Researcher: A tryptophan sits in a loop beside a stretch of β-strands on our target, a signal transduction histidine kinase from Nonomuraea, possibly just one domain of it. The binder is a nanobody, numbered sequentially rather than by an antibody scheme.

Target: MRGGRSLAETLGEDLDEWSARTGITVETWALPDHDVPPRLADGIRRALREALANVERFSRPRVVSVAITVSPSGLRMTVADDGEGTGWELAGLRAVFAELGGRVSANHLPGQGTTLTGVVARAR

Starting nanobody: QVQLQESGGGLVQAGGSLRLSCAASGSTVSKYVATWYRQAPGKQREWVATMMPNGATDYASSVEGRFTLSRDNAKNTVYLQMNSLKPEDTAVYYCNLANKRGEYWGQGTQVTVSS

Backbone model:
């Protein structure tokens, strides 16, 4: 983590920068409400970057919704878009979640878009 | 603040169905990311299903095709319809609502599936 910024502020800036560059609207519904160990924070940022790269490259949506929570039950990241693209490359995301001890999957629903969910049990 | 009350658990035979309810007070459920978790004895709490405020849903692979999330905004309630239940679905099920400010948990409801 750089500077004195919280994880939520850092993730929010990452999302804002991506949204400005791509023109894709981001709806942020949840972000972690506390800081986490640096390794987990770095993993979350990498996972978000990989998910957004997939959205940008393959889904081409107008809107992406993001929810990231860390609780005693662990990390959960959900990224949902309204695009029709179906060619997501999950290898990078799977690698990040594997390093964190978790799992990731994506579901494609014709006419509704793609939803990606990654989970890590006992992330904190 | 927001308070959650789960209900609908109980004892059911394998192959049966149950509908869990998560009724909220203090705020509108559609403003939150709604998630069901479960915890079996001796195991870690496990993610089951999530609904985003815009209605997008996702499910753990172990329950996909058998469980369905829904939301009734008039009753301020999130539901988990559980069909084709298996003994391995036996657990305490917890409802979670989360937003940017934090998260809220219910007390849990026991589901027991007998073979």
């Amino acid at each position: 983590m750089r500077g004195g910024r919280s994880l939520a502020e850092t993730l929010g800036e990452d999302l804002d920068e991506w949204s400005a560059r791509t023109g894709i609207t981001v709806e942020t519904w949840a972000l972690p409400d506390h800081d986490v160990p640096p390794r987990l924070a770095d993993g979350i940022r990498r996972a978000l970057r990989e998910a957004l790269a997939n959205v940008e490259r393959f889904s081409r949506p107008r809107v992406v919704s993001v929810a990231i929570t860390v609780s005693p039950s662990g990390l959960r990241m959900t990224v949902a878009d309204d695009g029709e693209g179906t060619g997501w490359e999950l290898a990078g995301l799977r690698a990040v979640f594997a390093e964190l001890g978790g799992r990731v999957s994506a579901n494609h629903l014709p006419g509704q878009g793609t939803t990606l969910t990654g989970v890590v049990a006992r992330a904190r | 603040q927001v308070q959650l009350q789960e209900s609908g658990g109980g004892l059911v035979q394998a192959g049966g169905s149950l509908r869990l309810s998560c009724a909220a007070s203090g705020s509108t459920v559609s403003k939150y990311v709604a998630t069901w978790y479960r915890q079996a004895p001796g195991k870690q709490r496990e993610w089951v299903a999530t609904m985003m405020p815009n209605g997008a849903t996702d499910y753990a692979s172990s329950v996909e095709g058998r469980f369905t999330l829904s939301r009734d905004n008039a009753k301020n309630t999130v539901y988990l319809q559980m069909n084709s239940l298996k003994p391995e679905d036996t657990a305490v099920y917890y409802c979670n609502l989360a937003n940017k400010r934090g998260e809220y948990w219910g007390q849990g409801t026991q589901v027991t599936v007998s073979s």

Modeller: That is the target's Trp29, and the nearby strands carry Arg76 among mostly small side chains. All structures here are computed, and each mutation's effect is inferred from a predicted interface, not measured.

Researcher: Take A98T in CDR3. Ala98 only grazes the target's Trp29, Ala30 and Thr69.

Modeller: Predicted affinity is higher, so this becomes the parent sequence. Thr98 packs against Thr69, probably filling space that alanine leaves empty. CDR2 also shifts: its Thr57 and Asp58 gain hydrogen bonds to the target's Asn107 and Ser105, respectively, while its Asn54 loses one to Ser65.

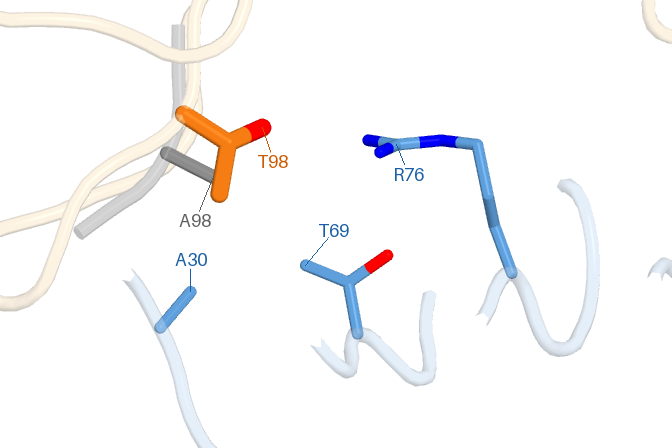
A98T near Ala30, Thr69 and Arg76, with the old side chain gray, the new one orange and target residues blue. The close-ups each come from a single predicted structure, whose polar contacts are dashed; a bond that most other predictions lack is treated as absent in the text.

Researcher: What about A56E in CDR2? Ala56 lightly touches the target's Ala80 and Thr115.

Modeller: It ranks far worse, with no reliable docking predicted. A long, charged side chain may be hard to accommodate beside those small, uncharged residues.

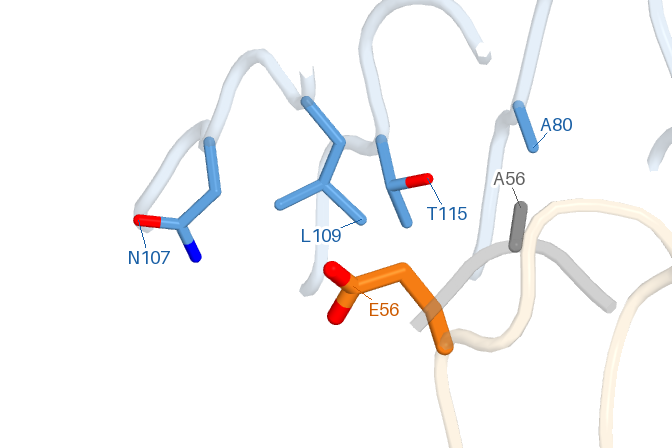
A56E with the target's Ala80, Asn107, Leu109 and Thr115.

Researcher: And N99D? Asn99 in CDR3 brushes the target's Trp29 and Ala30.

Modeller: This mutant comes out ahead in the prediction, and Asp99 joins Thr98 in the parent sequence. It makes the same faint contacts with nearly the same shape, now negatively charged. The contacts don't explain the gain.

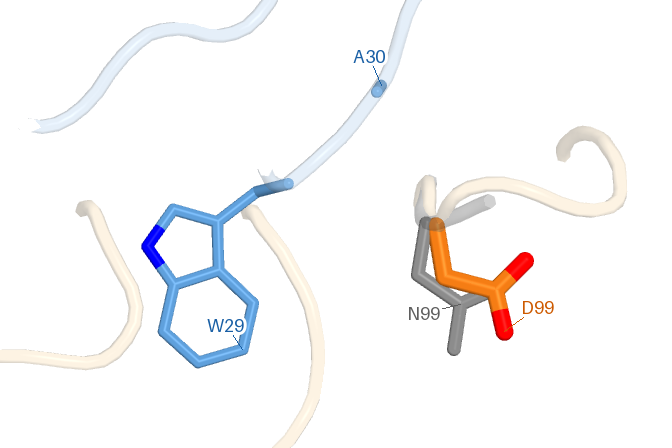
N99D beside the target's Trp29 and Ala30.

Researcher: How does D99Y fare, with a ring where Asp99 skims that tryptophan and alanine?

Modeller: It is predicted to impair binding severely, and the complex has no trustworthy pose. Although aromatic rings can stack, tyrosine may be too bulky for this part of the loop.

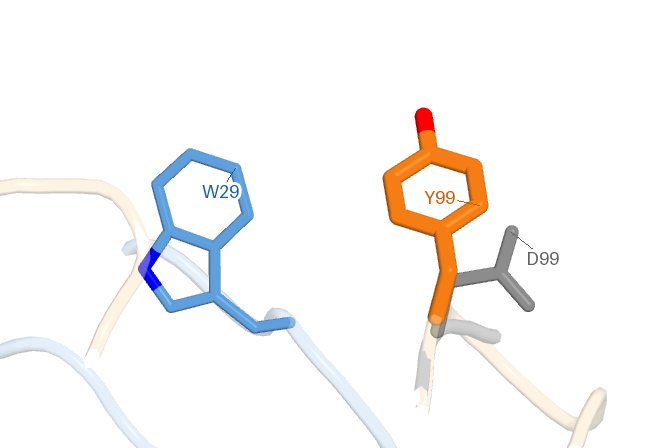
D99Y beside the target's Trp29.

Researcher: Consider D58Y in CDR2. Asp58 hydrogen-bonds to the target's Ser105 and Thr117, including the latter's backbone, and lies against Asn107 and Thr115.

Modeller: The mutant falls far behind in the prediction, with its placement uncertain. Tyrosine probably cannot reproduce the hydrogen bonds of a short side chain held close to the strands.

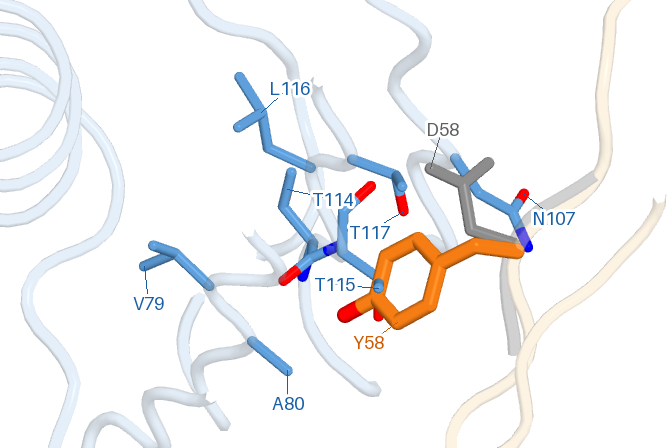
D58Y laid onto the parent's pose, with target residues including Asn107, Thr115 and Thr117.

Researcher: What does M52F do? Met52, also in CDR2, lies across the target's Ser65, Val66, Ala67 and Thr78.

Modeller: Predicted affinity is much lower, and no convincing complex emerges. Methionine can bend to follow that surface, whereas a broad, rigid ring presumably fits poorly.

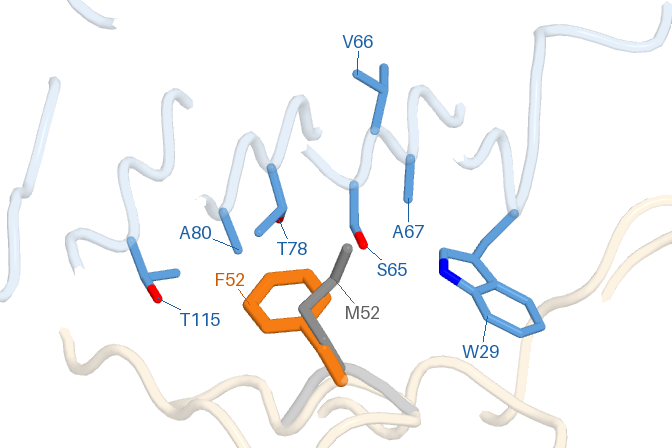
M52F laid onto the parent's pose, with target residues including Ser65, Val66, Ala67 and Thr78.

Researcher: In CDR1 there is V33M. Val33 has only glancing contact with the target's Trp29, Ala67 and Arg76.

Modeller: That ranks far worse and yields no dependable pose. Light contact need not mean spare room, and the longer methionine may crowd its neighbours.

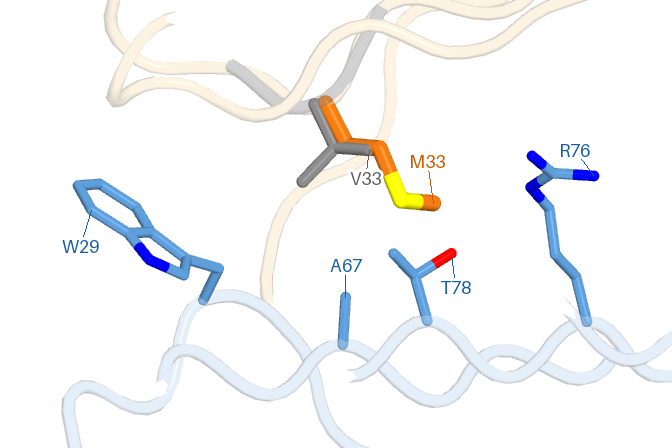
V33M among the target's Trp29, Ala67, Arg76 and Thr78.

Researcher: What about T98F? In the current parent sequence, Thr98 rests on the target's Thr69 and hydrogen-bonds to Arg76.

Modeller: It comes out far behind in the prediction, with no settled binding mode. Phenylalanine removes the hydroxyl and adds considerable bulk, and either could be responsible.

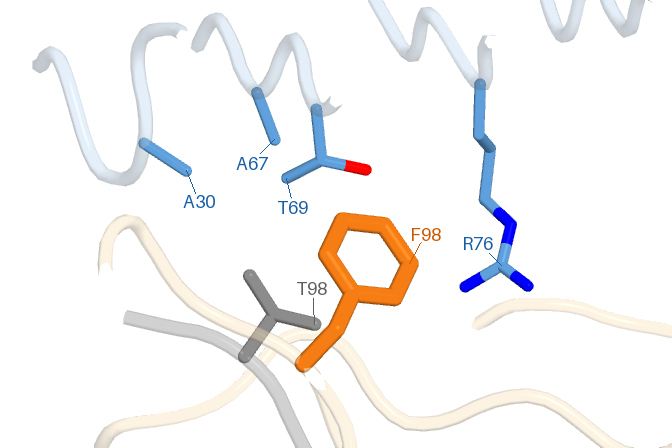
T98F with the target's Ala30, Ala67, Thr69 and Arg76.

Researcher: And D58N, at the aspartate bonded to the target's Ser105 and Thr117?

Modeller: It is predicted to improve binding, so the parent sequence now carries Asn58, Thr98 and Asp99. Asn58 keeps hydrogen bonds to Ser105 and Thr117, and its backbone partners become Ser105 and Thr115 instead of Thr117. An amide can donate as well as accept hydrogen bonds, unlike a carboxylate, which likely suits this mix of hydroxyls and backbone groups.

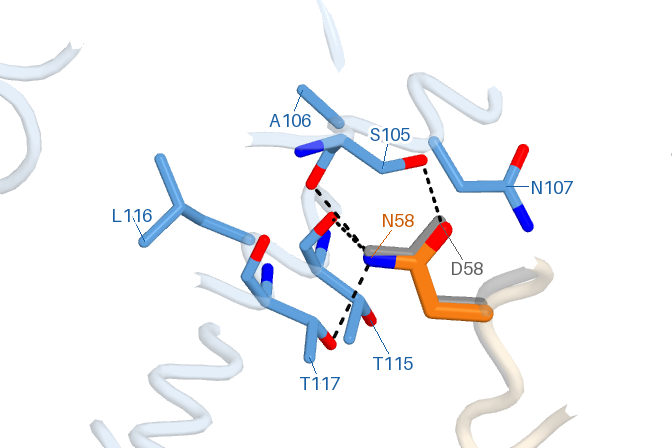
D58N with target residues including Ser105, Asn107, Thr115 and Thr117.

Researcher: How about N58A? Besides those bonds, Asn58 packs against the target's Asn107, Thr115 and Thr117.

Modeller: Predicted affinity drops sharply. Ala58 retains only packing on Thr115. The backbones of the binder's Thr57 and Tyr59 also lose their bonds to Asn107 and Ser105, and its Trp47 leaves Ser105, though Asn54 regains Ser65. The polar side chain at 58 seems to hold this whole stretch against the target.

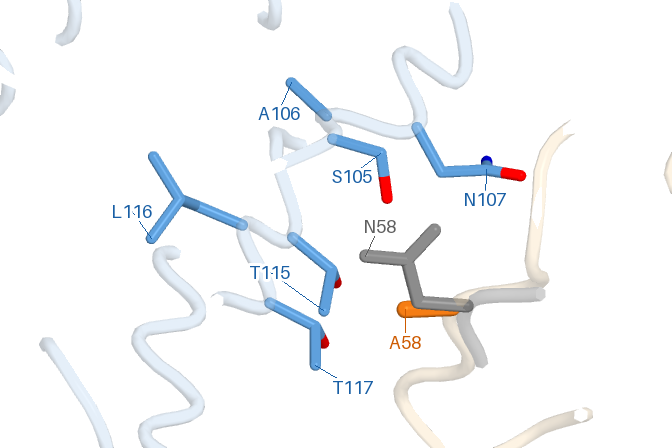
N58A with target residues including Ser105, Asn107, Thr115 and Thr117.

Researcher: Next door is T57P. Thr57 bonds through its backbone to the target's Asn107.

Modeller: It ranks about the same, and the parent sequence stays. Pro57 merely brushes Asn107, and the binder's Asn58 trades its bonds to the Ser105 and Thr115 backbone for one to that of Thr117. The binder's Met52 reaches Trp29, and its Asn54 bonds to Glu27. These gains may offset the losses.

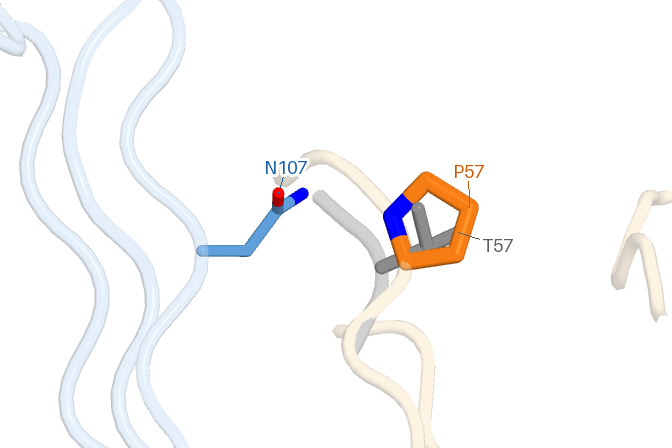
T57P beside the target's Asn107.

Researcher: What happens with T35M in CDR1, where Thr35 leans on the target's Arg76?

Modeller: The mutant ranks far worse. Met35 still packs on Arg76, which also gains packing from the binder's Tyr37 and a salt bridge with its Glu103. But the binder's Thr57 and Tyr59 lose their backbone bonds, and Met52 leaves the target's Val66. The longer side chain may tilt the nanobody, loosening CDR2.

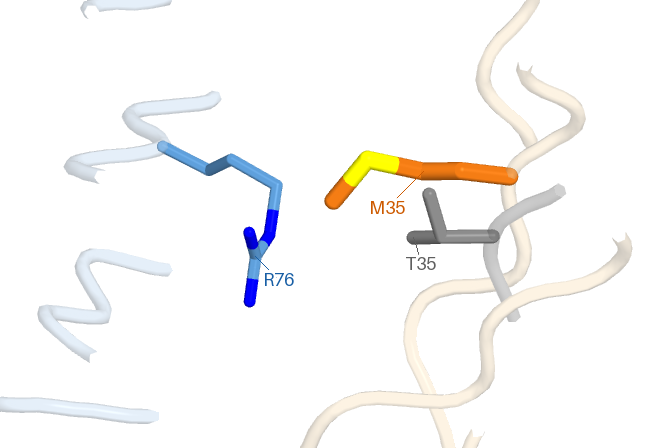
T35M against the target's Arg76.

Researcher: And D99G, removing the side chain that skims the target's Trp29 and Ala30?

Modeller: Predicted affinity is lower. Gly99 still skims both, but the binder's neighbouring Lys100 no longer packs on the target's Thr28. Glycine may make CDR3 too flexible, suggesting that position 99 matters through loop shape.

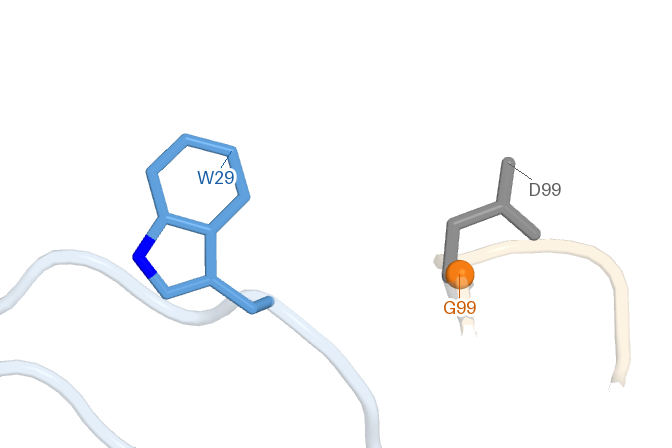
D99G beside the target's Trp29.

Researcher: Further along CDR3 comes G102F. Gly102 just reaches the target's Asp33.

Modeller: This comes out behind in the prediction. Phe102 finds no lasting contact with the target, although the binder's Asn54 bonds to Ser65. The ring apparently adds bulk without finding a surface to cover.

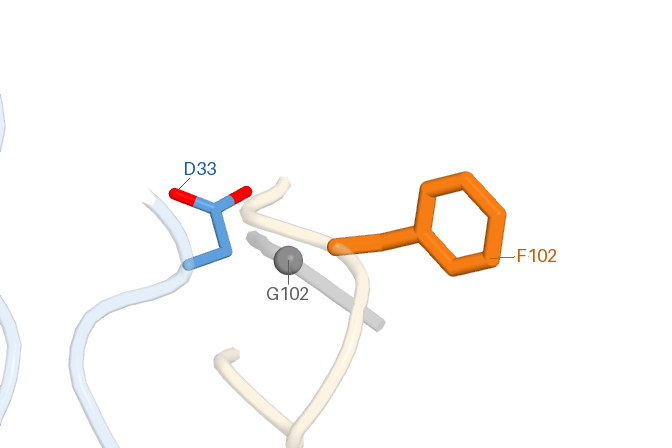
G102F near the target's Asp33.

Researcher: What about M52L, at the methionine spanning the target's Ser65, Val66, Ala67 and Thr78?

Modeller: Predicted affinity is essentially unchanged, and Met52 stays. Leu52 packs only on Thr78, so methionine's wider reach appears dispensable. Alongside the phenylalanine result, this suggests the spot suits a medium-sized aliphatic side chain.

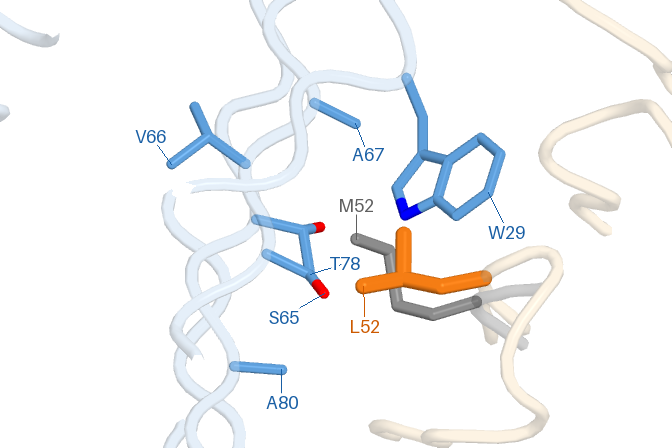
M52L with target residues including Ser65, Val66, Ala67 and Thr78.

Researcher: Does leucine change things at 98? T98L replaces the threonine that meets the target's Thr69 and Arg76.

Modeller: It is predicted to impair binding badly, leaving no credible pose. Like phenylalanine, leucine is larger than threonine and has no hydroxyl to offer Arg76, so size and polarity remain entangled as explanations.

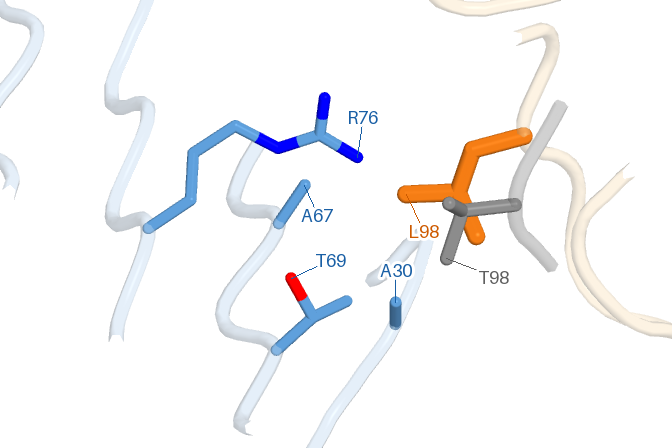
T98L with the target's Ala30, Ala67, Thr69 and Arg76.

Researcher: And T98F on the parent sequence that now has Asn58? Thr98 has the same target partners, Thr69 and Arg76.

Modeller: Again it ranks far worse, though this time there is a pose to read. Phe98 packs on both, without the hydrogen bond. Arg76 gains contacts with the binder's Tyr37, Asn96 and Glu103 but loses Thr35, while the binder's Trp47 leaves Ser105 and its Thr57 loses the bond to Asn107. As with T35M, bulk near Arg76 seems to disturb the interface some distance away.

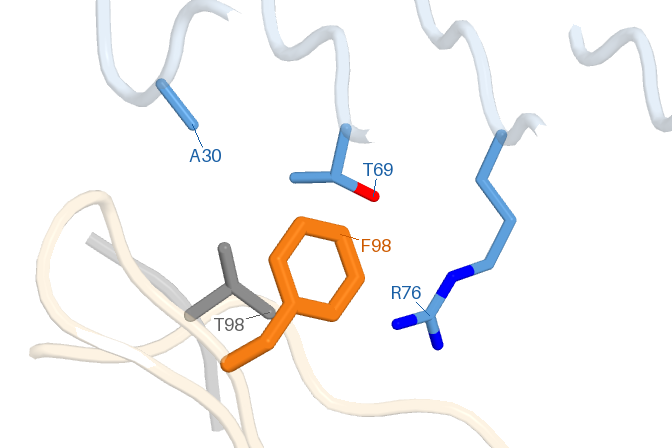
T98F with the target's Ala30, Thr69 and Arg76.

Researcher: How does V33G compare? Val33 is still only in light contact with the target's Trp29, Ala67 and Arg76.

Modeller: Predicted affinity is far lower, and the docking is unreliable. Since both longer and smaller replacements fare poorly, valine's compact, branched shape may fit the space or support the surrounding loops.

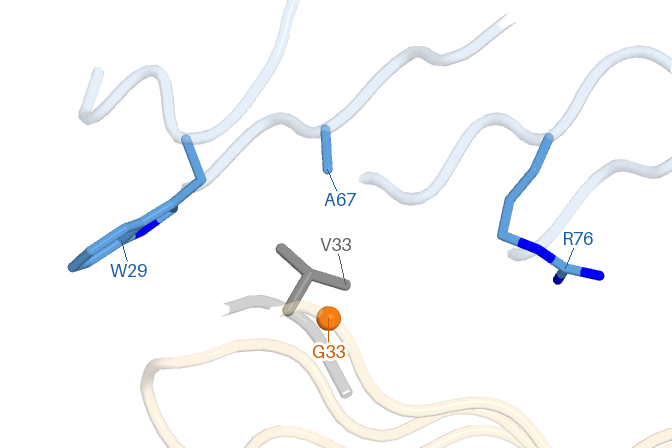
V33G among the target's Trp29, Ala67 and Arg76.

Researcher: What about G102N, a polar side chain where Gly102 grazes the target's Asp33?

Modeller: It ranks worse. Like phenylalanine, Asn102 makes no stable target contact, and the binder's Asn54 again bonds to Ser65. Such different side chains behaving alike suggests that the loop needs glycine's backbone freedom here.

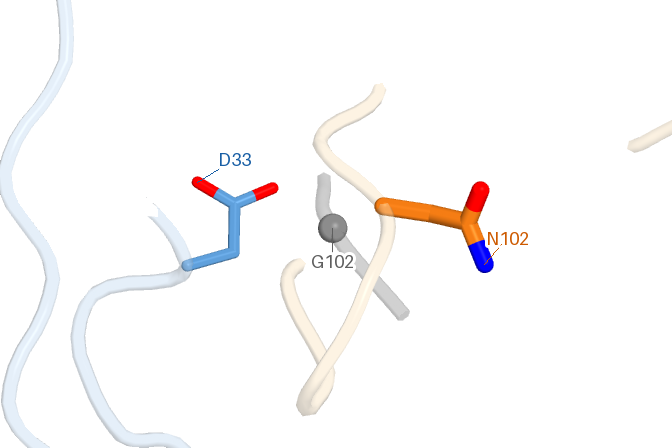
G102N near the target's Asp33.

Researcher: Which design is best overall?

Modeller: The one with A98T, N99D and D58N. It ranks far better than the start, and its interface is predicted with confidence.

Final nanobody: QVQLQESGGGLVQAGGSLRLSCAASGSTVSKYVATWYRQAPGKQREWVATMMPNGATNYASSVEGRFTLSRDNAKNTVYLQMNSLKPEDTAVYYCNLTDKRGEYWGQGTQVTVSS

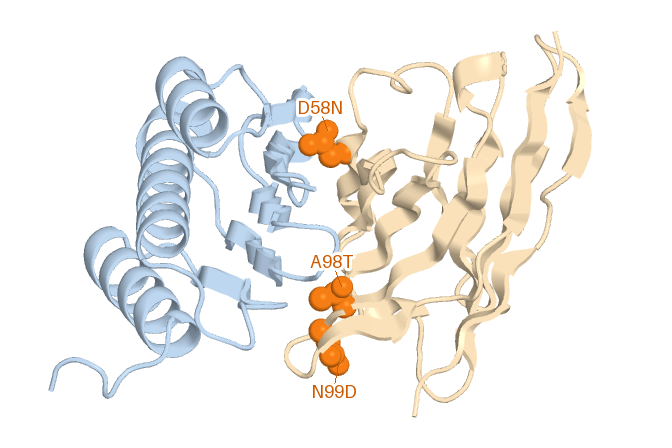
The final complex, with the target pale blue, the binder pale orange and side chains that differ from the start as orange spheres.

Researcher: So what does this target want from a binder?

Modeller: The predictions favor compact side chains that meet its strands with hydrogen bonds. At binder position 58 they favor asparagine, bonding to the target's Ser105, Thr115 and Thr117. Around the target's Arg76 they favor threonine at binder positions 35 and 98, with the latter also packing on Thr69. Position 52 takes methionine or leucine over the target's Thr78. Valine at 33, alanine at 56, aspartate at 99 and glycine at 102 are preferred to the alternatives tried, despite making little contact.

Other modelled contacts are untested by mutation. The binder's Pro53 and Lys100 meet the target's Trp29, and in the framework Trp47 covers Ser105, Thr117 and Val119, Tyr37 bonds to Arg76, and Trp105 rests on Ser73.

The predictions argue against aromatic rings at 52, 58, 98, 99 and 102, longer side chains at 33, 35, 56 and 98, and trimming 33, 58 or 99. They also disfavor gaining contacts around the target's Arg76 at the cost of CDR2's hydrogen bonds to the strands.